Biochemist: A cysteine in a short loop between helices marks the site on our target, an AraC family transcriptional regulator from Gammaproteobacteria. The binder is an antibody Fv with heavy (HC) and light (LC) chains, each numbered sequentially.

Target: MPSSNDKLLQPILHTLEHQPTNEKSLKEWADELHTTERTLARHCQDKLGMSFTEWRQRRKFLYSLHLLRKGLSVKEIALTLGYHQASPFISLFKRHAACTPEQYRQRFYPRTEQPQ

Starting design: VH: QVQLQESGPGLVKPSETLSLTCTVSGGSISQNFVAWGWIRQPPGKGLEWIGSITYDGEAIYNPSLKSRVTISVDTSKNQFSLKMNSMTAADTAVYYCAREIVGFLLGPIPIVIKYFDYWGQGTLVTVSS VL: QSALTQPPSVSGAPGQRVAISCTGSSALIGDGNPVHWYQQLPRTAPKLLIYGSNKRPSGVPDRFSGSQSGTSASLVITGLQPEDEADYFCQSYDLNFEVNVFGTGTKVTVL

Co-folded model of the target and the binder:
């Protein structure tokens, strides 16, 4: 996962590493850091090699793997990541993993403690 | 064993669209944890990944080619296809289809890995007037 | 920017050891991002030789081995044989740009 010691981006990256579900927009970050959205967008491209939106979506995907290991349902994971429905989370997951979240769980963390 | 075979024209005129098909045999195209990819190699040069698609239609493209490439899948025929618009002489290459394995290294931070375990024999596409 | 750099050529006599380097950015090779290797015999398709940095698919002889450290990966061929004369490519997946990146390629010549 890309990271940077860039002084402007560091507060944003630190927050998102500890709160992967944070939904603060790039504009809101710019206001908080006393800079412009254009400046932050340029730093994202220069230091991370991608847009802020792309970077955040990859953080959500990586965090979803952790939540699948913990046994959360697909619906619970989607809500935890800030989606209103499971479908957009499933699409994001398939794009990165070439499988559904449930298929990933069944392959790597089969449920042996679930009531039948 | 899964086998892949490219088919399509060997000659394309400049500005025309390349259309290639890959037929998968010895196994179903409808597999989880895989994608189906296109890679090209200009004569005497290296390999360039064009894009990949899952059997349910999720496609990812090389950013350098994305504006003129479309990959599609037809599970009923066990095939996937490549369209590349606006062909030029620089697009002359051997075009390969391949199966892309999507794997994971589990740990505190999981790592997604992708590699190509089965390849077609390739088809030369020449762009010439 | 995503690039994997290899030496253009290496050579060795039969029975000798040759090594092929693959170097790239920390995004391509660093942080445990594994490198895969392909052998391409003359006028044939590439064939998977090593995956996951150091694993051999069934049918690949144990004289082929891979290793990785830092931003560098290495393919080693011991007991070099005439049929090993081929082009060799490294490859990794760059999650940052969602792109599969192949190395520049190395021609192995058996003397």
């Amino acid at each position: 996962m890309p990271s940077s010691n860039d002084k402007l981006l560091q507060p944003i990256l630190h927050t998102l590493e500890h709160q992967p579900t944070n939904e603060k927009s790039l504009k809101e970050w710019a206001d908080e850091l006393h800079t412009t959205e254009r400046t932050l967008a340029r730093h994202c491209q220069d230091k991370l090699g991608m847009s802020f939106t792309e970077w955040r979506q990859r953080r959500k995907f990586l965090y979803s793997l952790h939540l699948l290991r913990k046994g959360l349902s697909v619906k619970e994971i989607a809500l935890t990541l800030g989606y209103h429905q499971a479908s957009p989370f499933i699409s994001l997951f398939k794009r990165h993993a070439a499988c559904t979240p449930e298929q990933y769980r069944q392959r790597f963390y089969p449920r042996t403690e679930q009531p039948q | 064993q899964v086998q892949l075979q490219e088919s399509g024209p060997g000659l394309v005129k400049p500005s025309e669209t390349l259309s290639l098909t890959c037929t998968v045999s010895g196994g179903s195209i409808s597999q989880n944890f895989v994608a189906w990819g296109w890679i090209r190699q200009p004569p005497g040069k290296g390999l360039e990944w064009i894009g990949s698609i899952t059997y349910d239609g999720e496609a990812i493209y090389n950013p350098s080619l994305k504006s003129r490439v479309t990959i599609s899948v037809d599970t009923s025929k066990n095939q996937f296809s490549l369209k590349m618009n606006s062909m030029t002489a620089a697009d002359t290459a051997v075009y390969y289809c391949a199966r892309e394995i999507v794997g994971f290294l589990l740990g505190p931070i999981p790592i997604v890995i992708k590699y190509f375990d089965y390849w077609g024999q390739g088809t030369l596409v020449t762009v010439s007037s | 920017q995503s690039a994997l750099t290899q030496p253009p050529s290496v050579s060795g006599a039969p029975g000798q050891r040759v090594a092929i380097s693959c170097t790239g950015s920390s995004a391509l090779i660093g942080d445990g991002n594994p490198v895969h290797w392909y052998q391409q015999l003359p006028r044939t398709a590439p064939k998977l030789l090593i995956y996951g940095s150091n694993k051999r698919p069934s049918g690949v002889p144990d004289r082929f081995s891979g290793s990785q450290s830092g931003t560098s990966a290495s393919l080693v061929i011991t007991g070099l044989q005439p049929e090993d004369e081929a082009d060799y490519f490294c490859q990794s997946y760059d999650l940052n740009f969602e792109v599969n990146v192949f190395g520049t390629g190395t021609k192995v010549t058996v003397l």

Structural biologist: All structures and binding effects here are model predictions, so experiments could tell another story. Each step is compared with the incumbent, the best design so far.

Biochemist: What does HC F33W, in CDR-H1, do?

Structural biologist: It ranks lower. Tryptophan enlarges the aromatic side chain, but neither design docks reliably, so contacts cannot explain why.

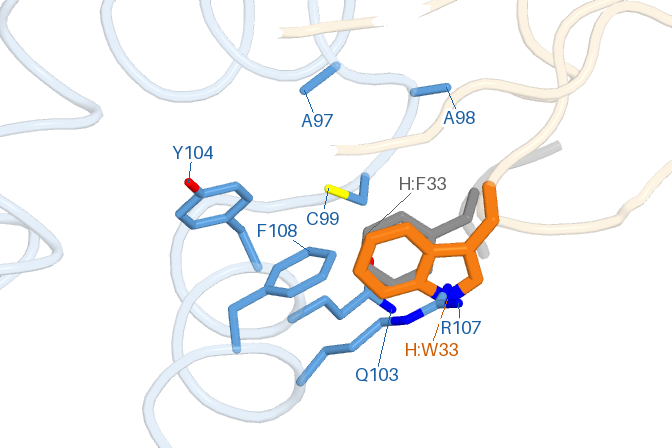
HC F33W, old side chain gray and new orange, with target Ala98, Cys99 and Tyr104 in blue. The close-ups each come from a single predicted structure, whose polar contacts are dashed; the text follows the consensus of the predictions, so the two can differ.

Biochemist: And HC N32I in CDR-H1 with LC N96T in CDR-L3?

Structural biologist: Predicted affinity is about unchanged, and the starting design stays. The amides give way to branched side chains, still without a dependable pose to interpret.

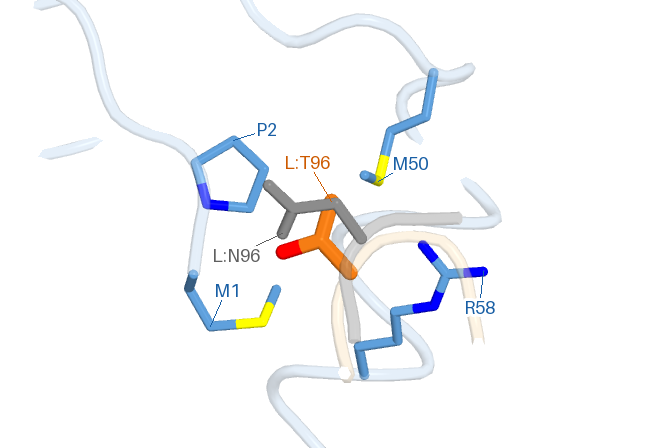
LC N96T with target Met1, Pro2, Met50 and Arg58.

Biochemist: What about HC F104Y, in CDR-H3?

Structural biologist: The predicted effect is negative. The ring gains a hydroxyl, but its surroundings are uncertain both before and after.

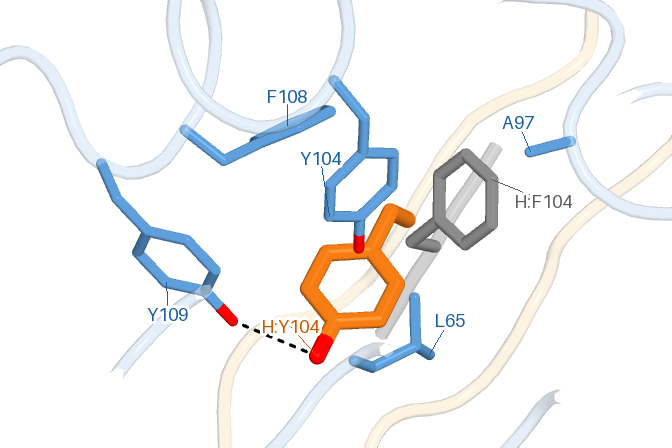
HC F104Y with target Ala97, Tyr104 and Phe108.

Biochemist: How does HC A35M, in CDR-H1, fare?

Structural biologist: It is predicted to boost binding and becomes the incumbent. A credible pose now appears, with HC Met35 resting against target Ala98 in the cysteine's loop. The longer, flexible side chain plausibly fills space that alanine cannot reach.

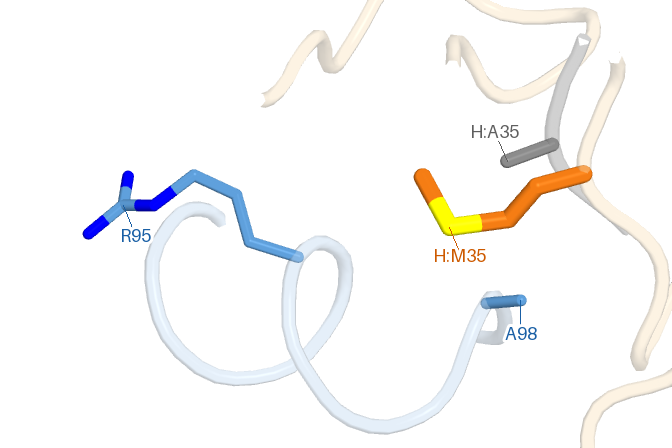
HC A35M with target Arg95 and Ala98.

Biochemist: With that methionine in place, what does HC F33W do?

Structural biologist: Predicted affinity falls. HC Phe33 makes a backbone-to-backbone hydrogen bond with target Ala98 and nestles against target Cys99, Tyr104 and Arg107. With tryptophan the pose becomes uncertain, perhaps because the larger ring cannot fit while that bond holds.

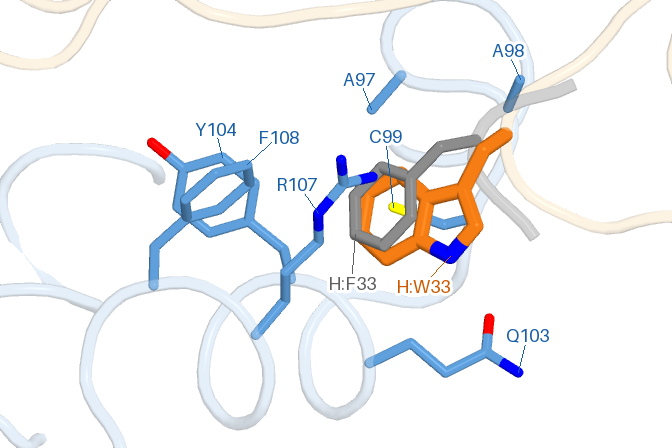
HC F33W with target Ala98, Cys99, Tyr104 and Arg107.

Biochemist: And HC F33L together with LC F97V, in CDR-L3?

Structural biologist: The pair ranks lower. In the incumbent, HC Phe33 lies against the cysteine's loop and LC Phe97 grazes target Gly49 and Arg58. With smaller aliphatic side chains replacing both rings, no reliable pose remains, and either replacement could be responsible.

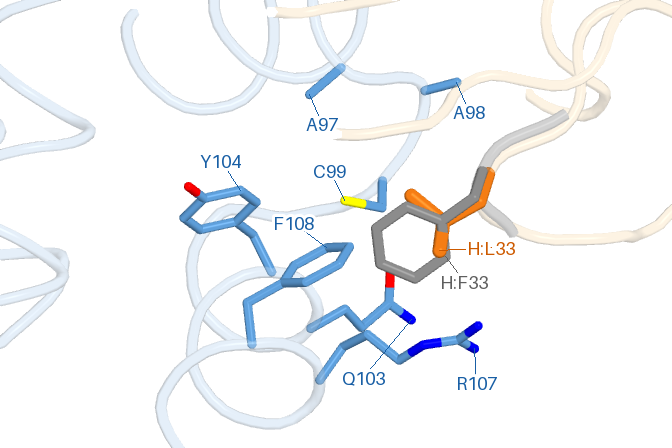
HC F33L with target Cys99, Tyr104 and Arg107.

Biochemist: What happens with LC F97Y?

Structural biologist: It ranks about level, so the incumbent stays. Tyrosine sits more firmly against target Gly49 but no longer brushes target Arg58. Elsewhere, the HC Gly107 backbone gains a hydrogen bond to target Arg69, and LC Glu98 meets target Arg58. These added contacts bring no clear predicted benefit.

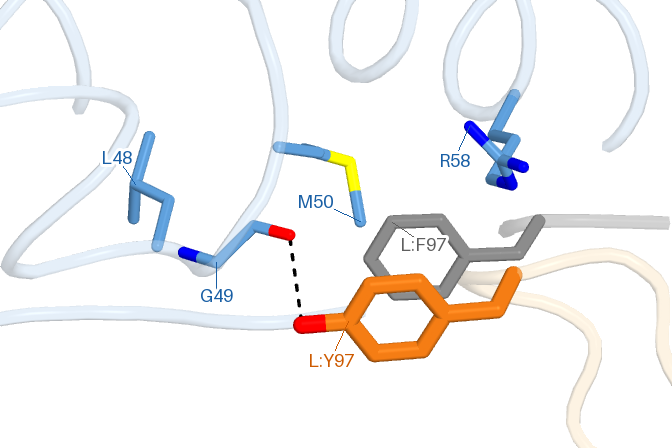
LC F97Y with target Gly49 and Arg58.

Biochemist: How about HC V102I with HC F104Y, both in CDR-H3?

Structural biologist: That design is predicted to bind far worse. HC Val102 normally touches target Ala97 and Ala98, while HC Phe104 lies against target Ala97, Tyr104 and Phe108. The variant cannot be placed with confidence. Extra bulk or a buried hydroxyl may disturb this largely nonpolar patch. HC F104Y alone also ranks lower in the starting design, but the isoleucine's share is unknown.

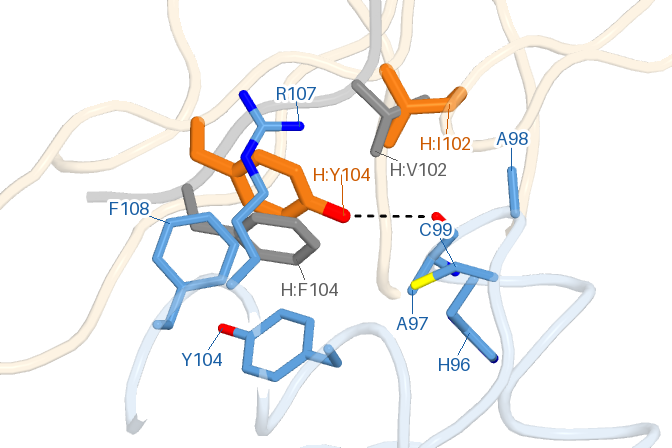
HC V102I and F104Y with target Ala97, Ala98, Tyr104 and Phe108.

Biochemist: And HC V112L, also in CDR-H3?

Structural biologist: The predicted effect is neutral, and valine stays. Valine contacts target Phe61, whereas leucine contacts target His96. HC Lys114 shifts its hydrogen bond from the backbone of target Arg95 to that of His96. HC Phe33 picks up target Gln103 and HC Phe104 picks up target Leu65, while LC Leu95 leaves target His96. The gains and losses may simply cancel.

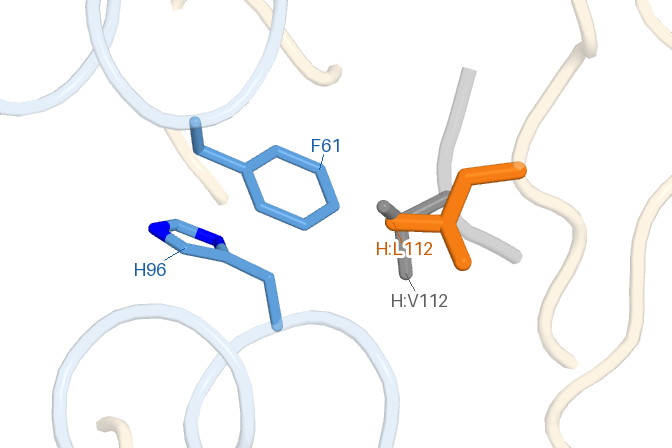
HC V112L with target Phe61 and His96.

Biochemist: What does HC F33L do alone?

Structural biologist: It is predicted to diminish binding. Phenylalanine's contacts around target Cys99 give way to an unsettled pose. Since tryptophan also loses, this spot seems to favor a flat ring of just phenylalanine's size.

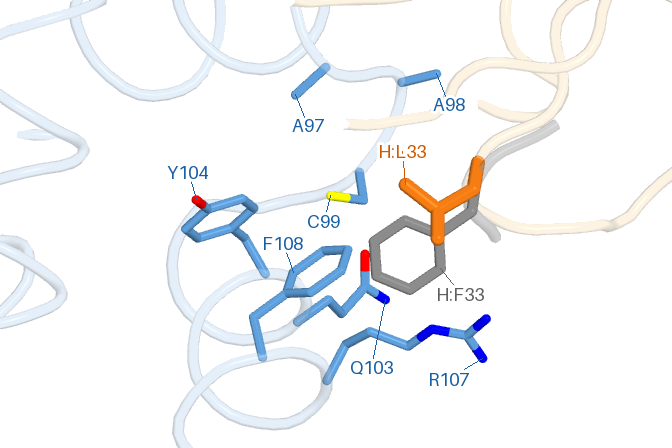
HC F33L with target Ala98, Cys99 and Arg107.

Biochemist: What about HC F104V and HC L106T, in CDR-H3?

Structural biologist: Predicted affinity falls. Both original side chains lean on target Phe108, and HC Phe104 also reaches target Ala97 and Tyr104. The variant has no trustworthy pose. A smaller valine and a polar threonine probably cover those aromatic rings less well, though their effects cannot be separated.

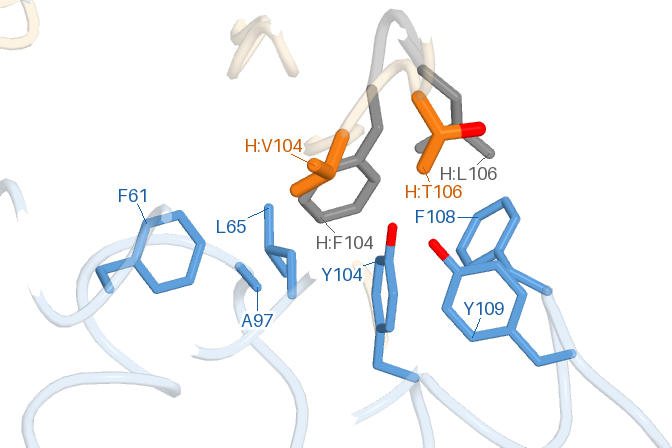
HC F104V and L106T with target Ala97, Tyr104 and Phe108.

Biochemist: And HC D56S in CDR-H2 with LC E98L in CDR-L3?

Structural biologist: This design is predicted to bind far better and becomes the incumbent. LC Glu98 touches and hydrogen-bonds to target His96; leucine gives up the bond but settles among target Arg58, Phe61, Leu62 and His96. HC Ser56 replaces aspartate's salt bridge to target Lys94 with a hydrogen bond. HC Glu58 takes over that salt bridge, leaving target Ser91 and contacting Arg95. HC Phe33 also gains target Gln103, while HC Lys114 loses its bond to the target Arg95 backbone.

Biochemist: Which replacement matters more?

Structural biologist: No step isolates either. Leucine plausibly suits that greasy patch better than a carboxylate, which is costly to bury, but the rearrangement around target Lys94 may contribute too.

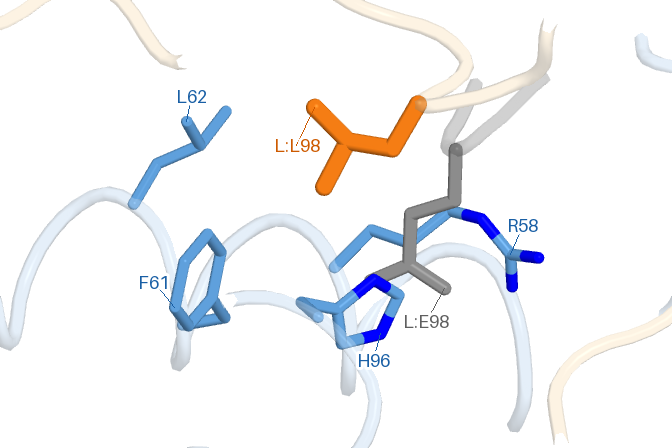
LC E98L in an overlay of both designs, with target Arg58, Phe61, Leu62 and His96.

Biochemist: How do HC V34D in CDR-H1 and HC I60L in CDR-H2 fare?

Structural biologist: Together they rank far lower. HC Val34 only skims target Ala98, and HC Ile60 rests against target Arg95 and His96. After the replacements, docking is unreliable. The new charge might unsettle CDR-H1, or leucine's different branching might spoil the fit.

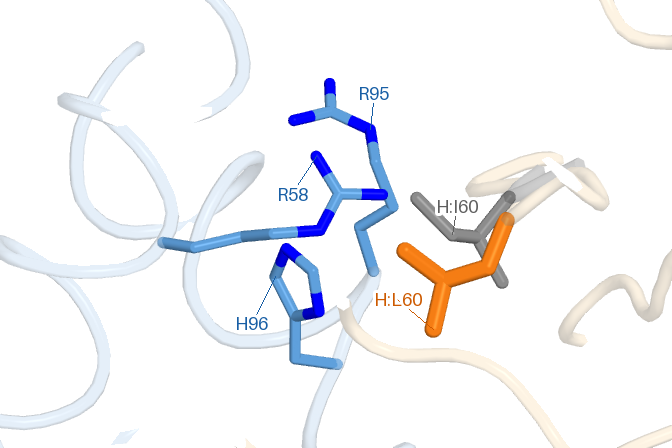
HC I60L in an overlay of both designs, with target Arg58, Arg95 and His96.

Biochemist: What about HC E58D with HC A59W, in CDR-H2?

Structural biologist: Predicted affinity holds about steady, so neither is kept. The shorter aspartate preserves the salt bridge to target Lys94 and the contact with Arg95. Tryptophan merely brushes that arginine, losing alanine's backbone hydrogen bond to it, and HC Ile60 loses touch with it too. The retained charge pairing may explain the tolerance.

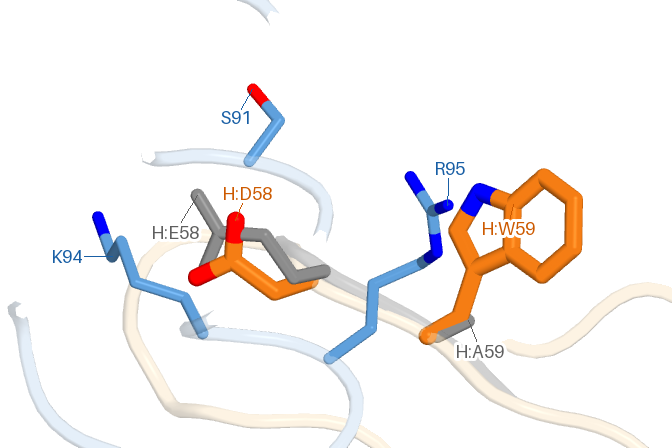
HC E58D and A59W with target Ser91, Lys94 and Arg95.

Biochemist: Which design is best overall?

Structural biologist: The one carrying HC A35M, HC D56S and LC E98L. It ranks far higher than the start and has a confidently predicted interface.

Final design: VH: QVQLQESGPGLVKPSETLSLTCTVSGGSISQNFVMWGWIRQPPGKGLEWIGSITYSGEAIYNPSLKSRVTISVDTSKNQFSLKMNSMTAADTAVYYCAREIVGFLLGPIPIVIKYFDYWGQGTLVTVSS VL: QSALTQPPSVSGAPGQRVAISCTGSSALIGDGNPVHWYQQLPRTAPKLLIYGSNKRPSGVPDRFSGSQSGTSASLVITGLQPEDEADYFCQSYDLNFLVNVFGTGTKVTVL

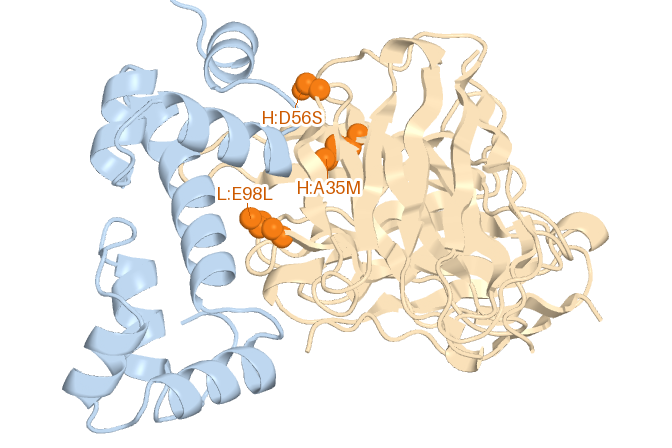
The final complex, target pale blue and binder pale orange, with side chains that differ from the start as orange spheres.

Biochemist: So what does this target want from a binder?

Structural biologist: The predictions favor closely fitted nonpolar side chains. HC Phe33, Met35 and Val102 cover the region around target Ala98, HC Phe104 and Leu106 cover target Phe108, and LC Leu98 sits beside target Phe61 and Leu62.

Polar contacts complete the modelled interface: an acid at HC 58 and serine at HC 56 face target Lys94, framework HC Lys66 pairs with target Glu54, and the CDR backbones hydrogen-bond to target arginines.

The predictions disfavor tryptophan or leucine at HC 33 and tyrosine at HC 104. On paired evidence only, they also discourage shrinking HC 104 and 106 together, or combining aspartate at HC 34 with leucine at HC 60.